# A helical minibinder against a Streptomyces ArsR/SmtB transcription factor

A lone aspartate supplies the only charged side chain in a surface patch otherwise made of leucines, a proline, glycines and neutral polar residues. The patch belongs to an ArsR/SmtB family transcription factor from an unclassified Streptomyces, the target of this 88-residue minibinder. All structures and binding effects described here were computed, and none was measured.

Target sequence: MNALLGRTRAAALGLLTQQLTTTDIARELDISKSSASEHAKALRDARLIVTQCECKAVWHSCTPLGLDLLTGSS

Starting binder: SELEELEEEYEELVEEYEELLREAKRRGASKSLIRLIRFMLRAVRMQLKKVRRARRRPASRRSINEIKSYARAFRRALRRLRRKVAAN

Here is the predicted structure of the unmutated complex.
């Protein structure tokens, strides 16, 4: 999985088995908010996560495809 | 009912992921594998909460179909993770 997505982006995908904001991702990975946003965009463009507005916040979480990649990676 | 069946499915998934986590720890699985199983268990519990909410307040057909899609994905992931733990 790291070879497919890169180390940081793969770590972000794993965190997003739970529902997190961009700021949460940045803090958990110790990266800038802009870097976390870039990773989230890439994961969303690949349909591995969805982004939803809920209760004044923007949340990211894995799709079924993202869950399959996390557990079926080669 | 459909939602009652989904609740039962998610309750089973929680139990099976809890047992898988215990088995992974007993077998000395890698820290990354244990962490992934822990994250999956948390995600399944969150979906169970969504189903319980949907039983109190009717959810759209689209929302129900999404919950079903996630349940199937969690079941597939469980089978794959069991194989990884057993191969450890």
């Amino acid at each position: 999985m790291n070879a497919l997505l890169g180390r940081t982006r793969a770590a972000a995908l794993g965190l997003l088995t739970q529902q997190l904001t961009t700021t949460d991702i940045a803090r958990e990975l110790d990266i800038s908010k802009s870097s976390a946003s870039e990773h989230a965009k890439a994961l969303r463009d690949a349909r591995l996560i969805v982004t939803q507005c809920e209760c004044k916040a923007v949340w990211h979480s894995c799709t079924p495809l993202g869950l399959d990649l996390l557990t079926g990676s080669s | 009912s459909e939602l009652e069946e989904l609740e039962e499915e998610y309750e089973e998934l929680v139990e099976e992921y809890e047992e898988l986590l215990r088995e992974a720890k007993r077998r000395g699985a890698s820290k990354s594998l244990i962490r992934l199983i822990r994250f999956m268990l948390r995600a399944v519990r969150m979906q169970l909460k969504k189903v319980r909410r949907a039983r109190r307040r009717p959810a759209s057909r689209r929302s129900i179909n999404e919950i079903k899609s996630y349940a199937r994905a969690f079941r597939r992931a469980l089978r794959r993770l069991r194989r990884k733990v057993a191969a450890n």

Initially, the binder's helix 2 lay against target G14, L15, T17, Q18, L67 and L70. Helix 3 ran past target P64, L67 and T71 and met the aspartate, D68. Each trial made substitutions in the binder, starting from the best design so far.

## Trial 1: L36→M + A77→L

Relative to the starting design, L36→M + A77→L made the binder a far poorer predicted partner. L36 in helix 2 had rested on target L70, and A77 in helix 3 on target T71. The variant could not be placed reliably, and the pairing obscured which substitution was responsible.

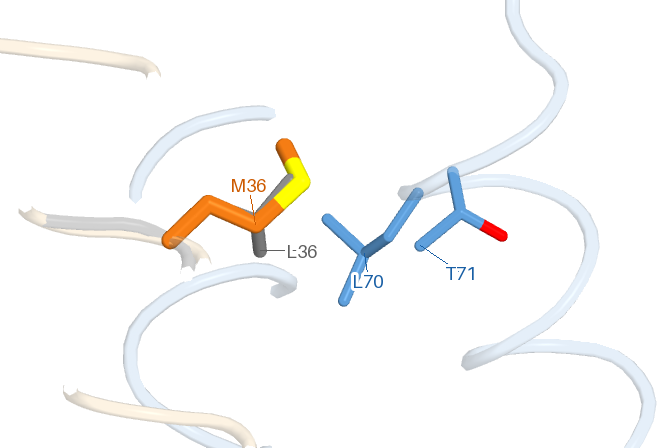
L36→M near target L70 and T71, with the variant overlaid on the earlier pose (old side chain gray, new orange, target residues blue). Throughout, dashed lines are the polar contacts of just the one model drawn; the discussion ignores those that don't recur across predictions.

## Trial 2: A43→Q

With A43→Q, predicted affinity fell steeply. This helix 2 alanine had only grazed target T17, and the glutamine variant had no dependable binding mode. There may have been too little room for a longer side chain.

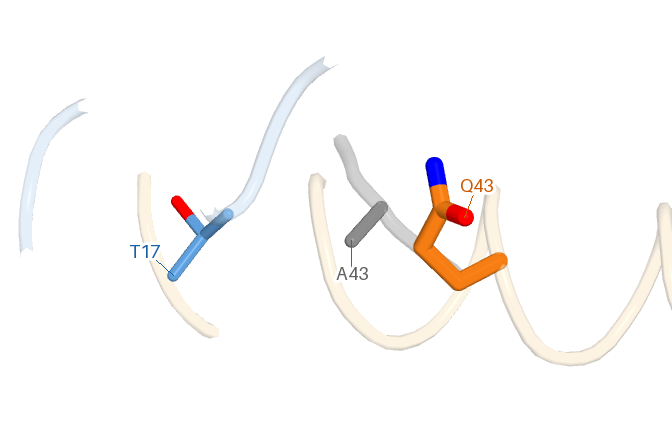
A43→Q beside target T17.

## Trial 3: F39→Q + R76→I

When the binder took on F39→Q + R76→I, its modelled engagement was severely impaired. F39 in helix 2 had covered target G14, L15 and T17, while R76 in helix 3 had formed a salt bridge with target D68. A hydrophobic ring and a complementary charge disappeared together, and no trustworthy pose remained.

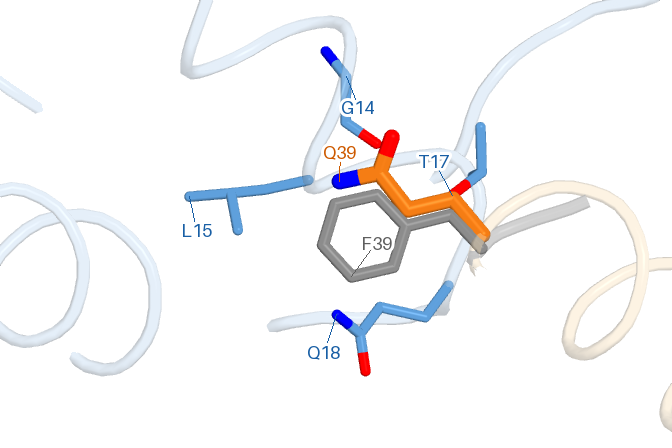
F39→Q near target G14, L15, T17 and Q18, with the variant overlaid on the earlier pose.

## Trial 4: R42→K

R42→K kept predicted affinity near baseline. In helix 2, the arginine's hydrogen bond to target Q18 gave way to a glancing lysine contact, suggesting that the bond contributed little. The substitution was not retained.

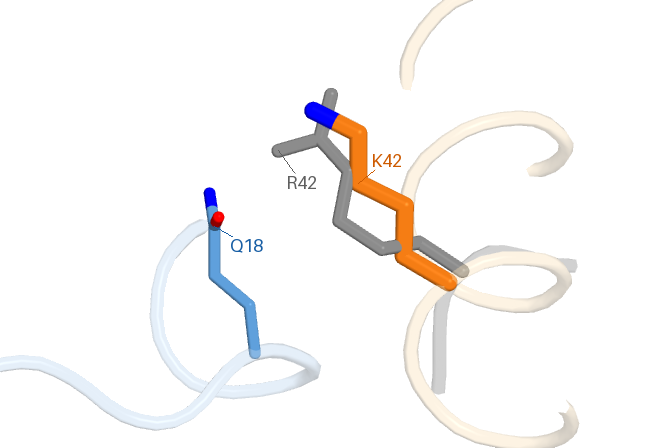
R42→K beside target Q18.

## Trial 5: R80→K

R80→K made a poorer binder in the prediction. From helix 3, R80 had formed a salt bridge with target D68 while touching and hydrogen-bonding to target T71. Lysine left the pose uncertain, so positive charge alone apparently could not reproduce that arrangement.

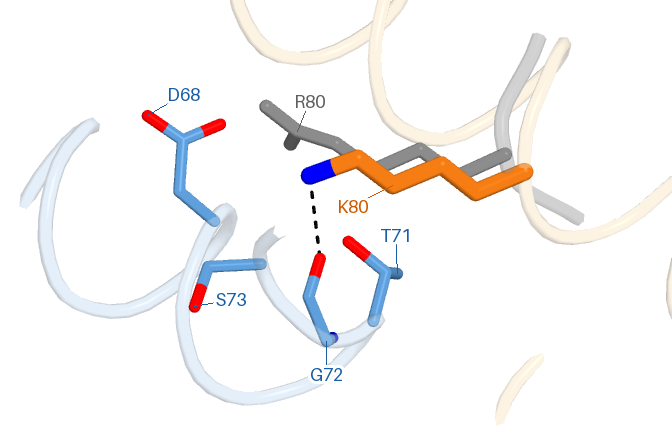
R80→K near target D68, T71, G72 and S73.

## Trial 6: F39→L + S69→E

Once the binder carried F39→L + S69→E, its predicted affinity rose. Position 39 exchanged its packing on target G14, L15 and T17 for a backbone hydrogen bond with Q18. In helix 3, E69 settled against target P64, which serine had scarcely reached, and binder R80 added packing against D68. Either substitution might have improved the fit, and both were carried forward.

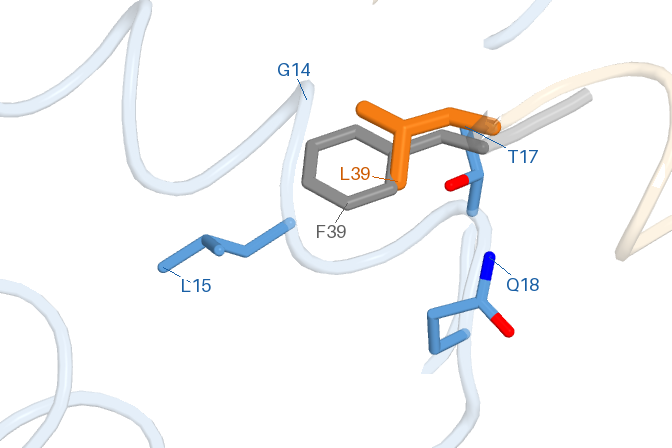
F39→L near target G14, L15, T17 and Q18.

## Trial 7: K84→L

K84→L impaired modelled engagement. Late in helix 3, K84 had hydrogen-bonded to the backbone of target T71 and leaned on S74. Leucine made no lasting contact, probably because it had neither the reach nor a side-chain donor for this polar edge.

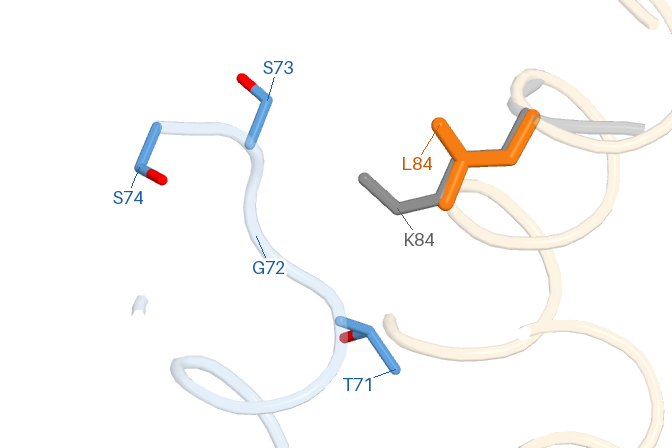
K84→L near target T71, G72, S73 and S74.

## Trial 8: L39→F + Y70→F

Against the best design so far, L39→F + Y70→F lowered predicted affinity. The restored F39 touched target G14 and T17 in place of the Q18 hydrogen bond. In helix 3, F70 kept tyrosine's packing on target C62, T63, P64 and L67 but lacked the hydroxyl that had bonded to the C62 backbone. The two effects could not be separated.

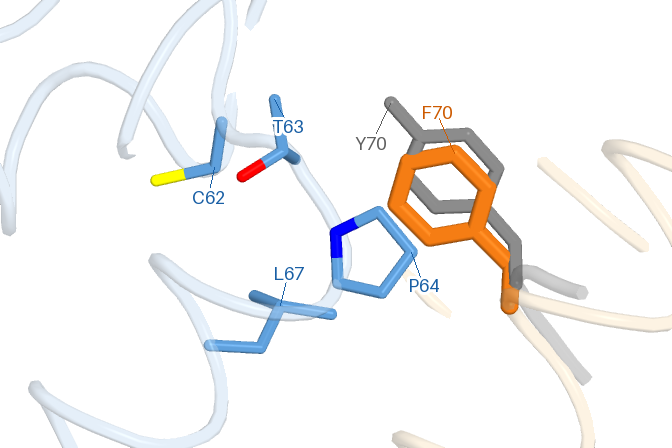
Y70→F near target C62, T63, P64 and L67.

## Trial 9: L36→E + E69→F

L36→E + E69→F produced a much poorer predicted binder. L36 had brushed target L70, T71 and S74, and E69 had rested on P64. No convincing complex emerged, perhaps because of the charge introduced near L70, the bulky ring near P64, or both.

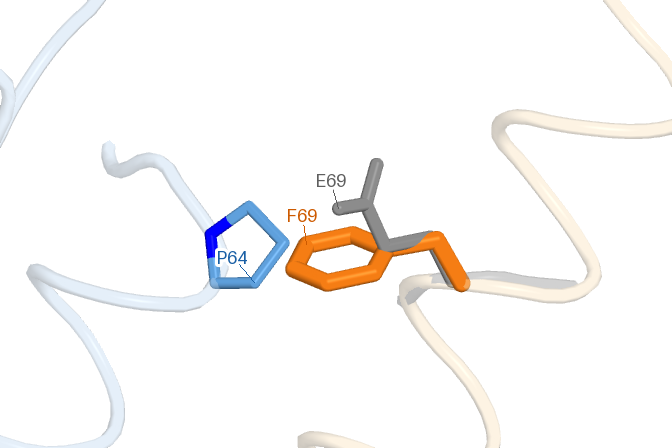
E69→F beside target P64, with the variant overlaid on the earlier pose.

## Trial 10: R80→Y

With R80→Y, predicted affinity dropped sharply. Tyrosine lay against target T71, G72 and S73 and gave up the D68 salt bridge. Binder L36 gained packing on L70 and T71, but L81 and K84 lost their hold on T71, and L39 its bond to Q18. Accommodating the ring may have shifted the whole interface.

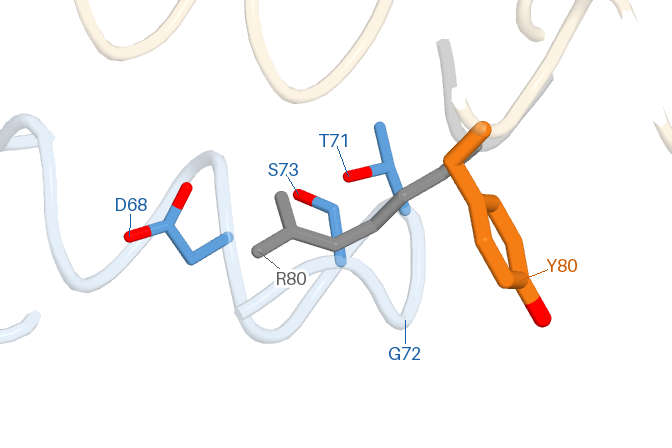
R80→Y near target D68, T71, G72 and S73.

## Trial 11: R80→N

When the binder took on R80→N, its modelled engagement was preserved. Asparagine also gave up target D68, yet stayed against T71, while binder L36 gained packing on L70. The salt bridge thus seemed dispensable if the replacement fitted without disturbing its neighbours. R80 was nevertheless kept.

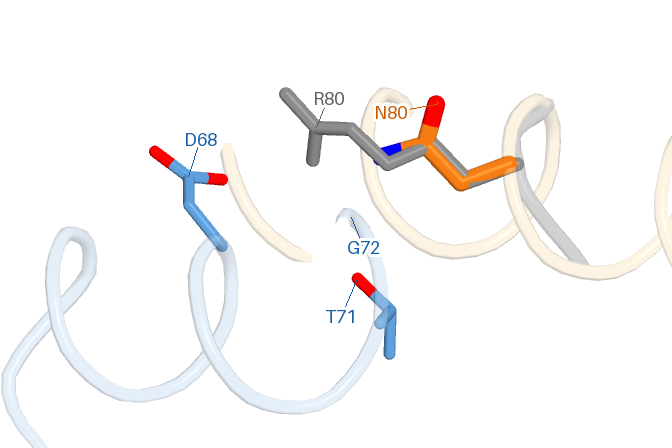
R80→N near target D68, T71 and G72.

## Trial 12: E69→M + R76→K

E69→M + R76→K lowered computed affinity. M69 still touched target P64, and K76 still paired with D68, now packing against it too. Binder R80 traded packing on D68 for a bond to its backbone, L36 gained L70, and L39 lost its Q18 bond. These mixed changes offered no clear explanation.

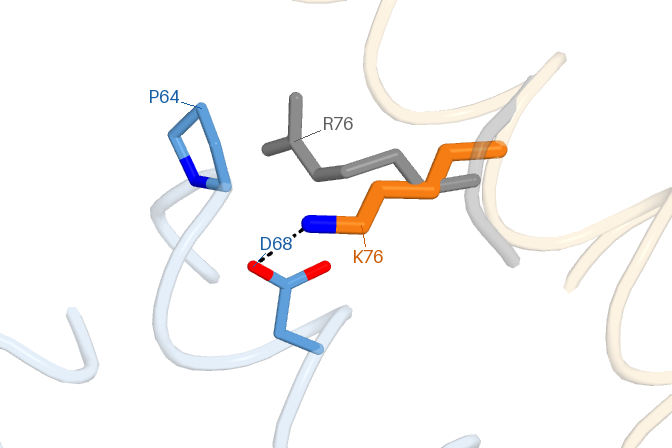
R76→K near target P64 and D68.

## Trial 13: K84→M

K84→M made a poorer predicted binder. Methionine only skimmed target T71, losing lysine's bond to that backbone and its contact with S74. Since this long, flexible side chain fared poorly as leucine had, the missing amino group was a likelier cause than reach.

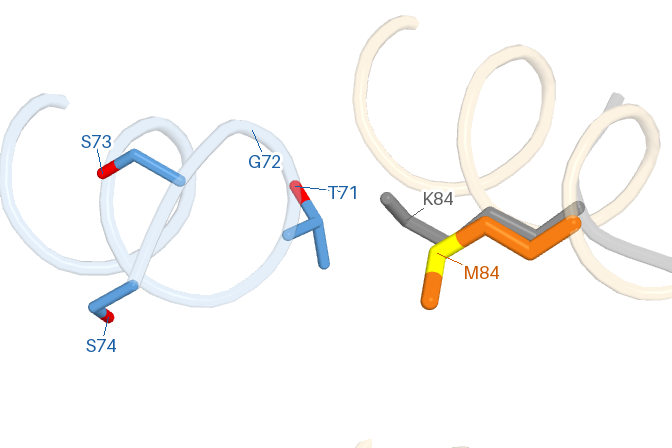
K84→M near target T71, G72, S73 and S74.

## Trial 14: E69→A + R76→D

With E69→A + R76→D, predicted affinity fell a long way. A69 hardly reached target P64, and D76 put a negative charge beside target D68 where a salt bridge had been. Repulsion was a plausible cause, although the lost packing may have contributed.

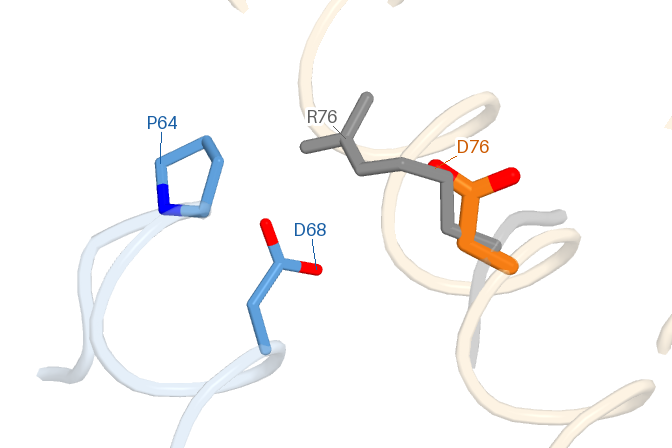
R76→D near target P64 and D68.

## Trial 15: A43→G + A77→S

When the binder took on A43→G + A77→S, its modelled engagement was enhanced. A43 had by now been packing on target T17, whereas glycine only brushed T17 and Q18. S77 kept alanine's contact with target T71 and added a hydrogen bond.

Binder L36 gained packing on L70, and L39 on G14 and L15, although the L39–Q18 and K84–T71 bonds and R80's packing on D68 were lost. Extra room at 43 and a small hydroxyl at 77 may each have helped seat the helices. Both substitutions were carried forward.

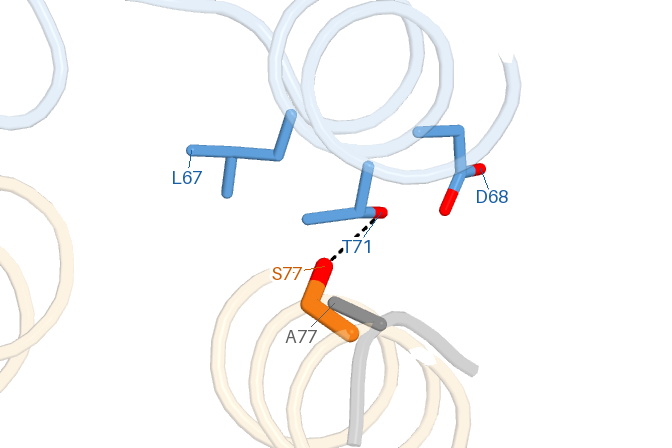
A77→S near target L67, D68 and T71.

## Trial 16: Y70→V

Against the best design so far, Y70→V raised predicted affinity and was retained. Tyrosine had bonded to the backbone of target C62 and spread across C62, T63, P64 and L67, while valine made only faint contact with P64 and L67. The contacts did not explain the gain, but evidently the ring and its bond were not required.

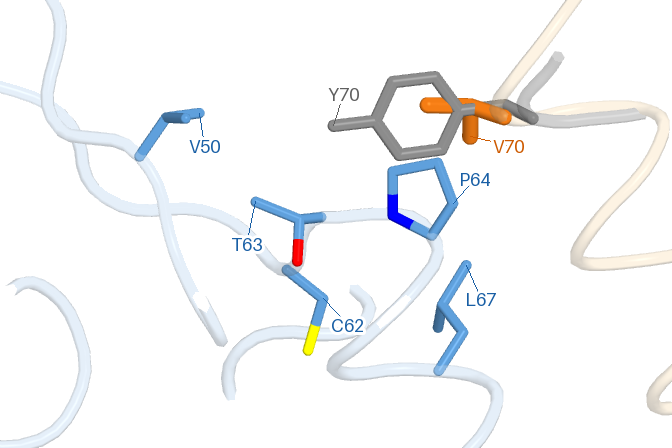
Y70→V near target V50, C62, T63, P64 and L67.

## Trial 17: S77→L

S77→L made a far poorer predicted binder. Serine had nestled against target T71 and hydrogen-bonded to it, whereas leucine yielded no reliable pose, as in trial 1. Because alanine had been tolerated without a hydroxyl, crowding was the likelier cause.

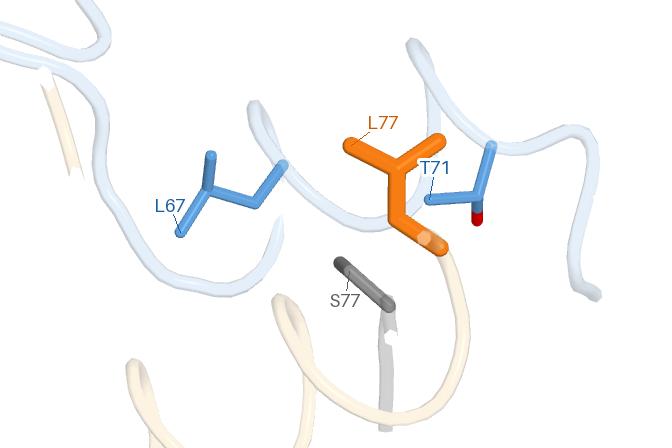
S77→L near target L67 and T71.

## Trial 18: R42→K + R76→T

With R42→K + R76→T, predicted affinity fell. K42 rested on target Q18 as arginine had, but the short, neutral T76 barely reached target D68. R42→K alone had been neutral in an earlier design, which pointed toward the lost salt bridge.

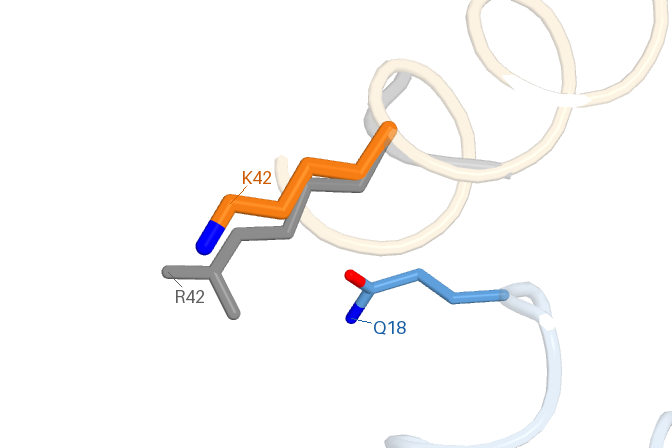
R42→K beside target Q18.

## Trial 19: L36→M

When the binder took on L36→M, its modelled engagement was preserved. Methionine replaced leucine against target L70, and binder M40 also gained contact there. Either hydrophobic side chain seemed to suit this spot, which cast further suspicion on A77→L in trial 1. The substitution was not retained.

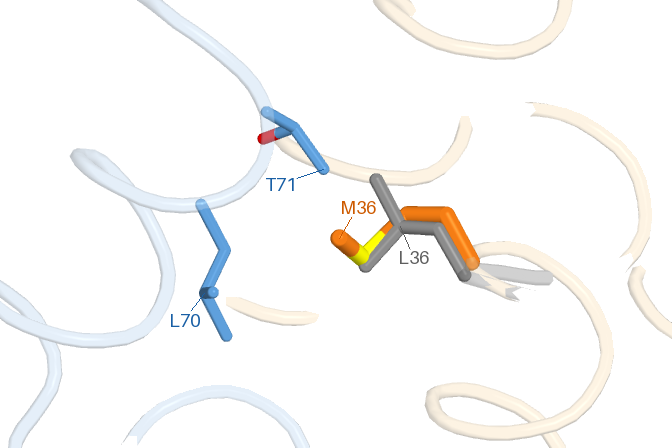
L36→M near target L70 and T71.

## What the target wants from a binder

The best design overall came from trial 16 and carried F39→L + A43→G + S69→E + Y70→V + A77→S. It was predicted to bind far better than the start, with a confidently modelled interface.

Final binder: SELEELEEEYEELVEEYEELLREAKRRGASKSLIRLIRLMLRGVRMQLKKVRRARRRPASRRSINEIKEVARAFRRSLRRLRRKVAAN

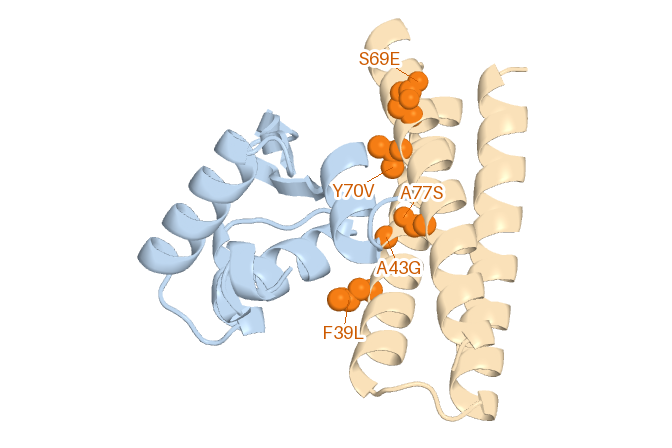
The final complex, with the target pale blue, the binder pale orange and side chains that differ from the start shown as orange spheres.

The predictions favored a largely hydrophobic binding face. On helix 2, binder L36 met target L70, L39 covered G14 and L15 with a backbone hydrogen bond to T17, and M40 touched T17 and L67. R42 and M46 lay against Q18, with M46 also reaching Q19. On helix 3, A73 and F74 met target L67, A73 also touched P64, and L81 met T71. Several of these positions were never varied, so their support came from contacts alone.

Around target D68 and T71, the predictions favored arginine at binder position 76, a small residue such as serine at 77, arginine or asparagine at 80, and lysine at 84. They also favored little bulk at 43 and valine over tyrosine at 70, while L39, G43, E69 and S77 earned their places only in pairs. They argued against glutamine at 43, leucine at 77, lysine or tyrosine at 80, hydrophobic replacements at 84 and, on the evidence of paired substitutions, removing or reversing the positive charge at 76.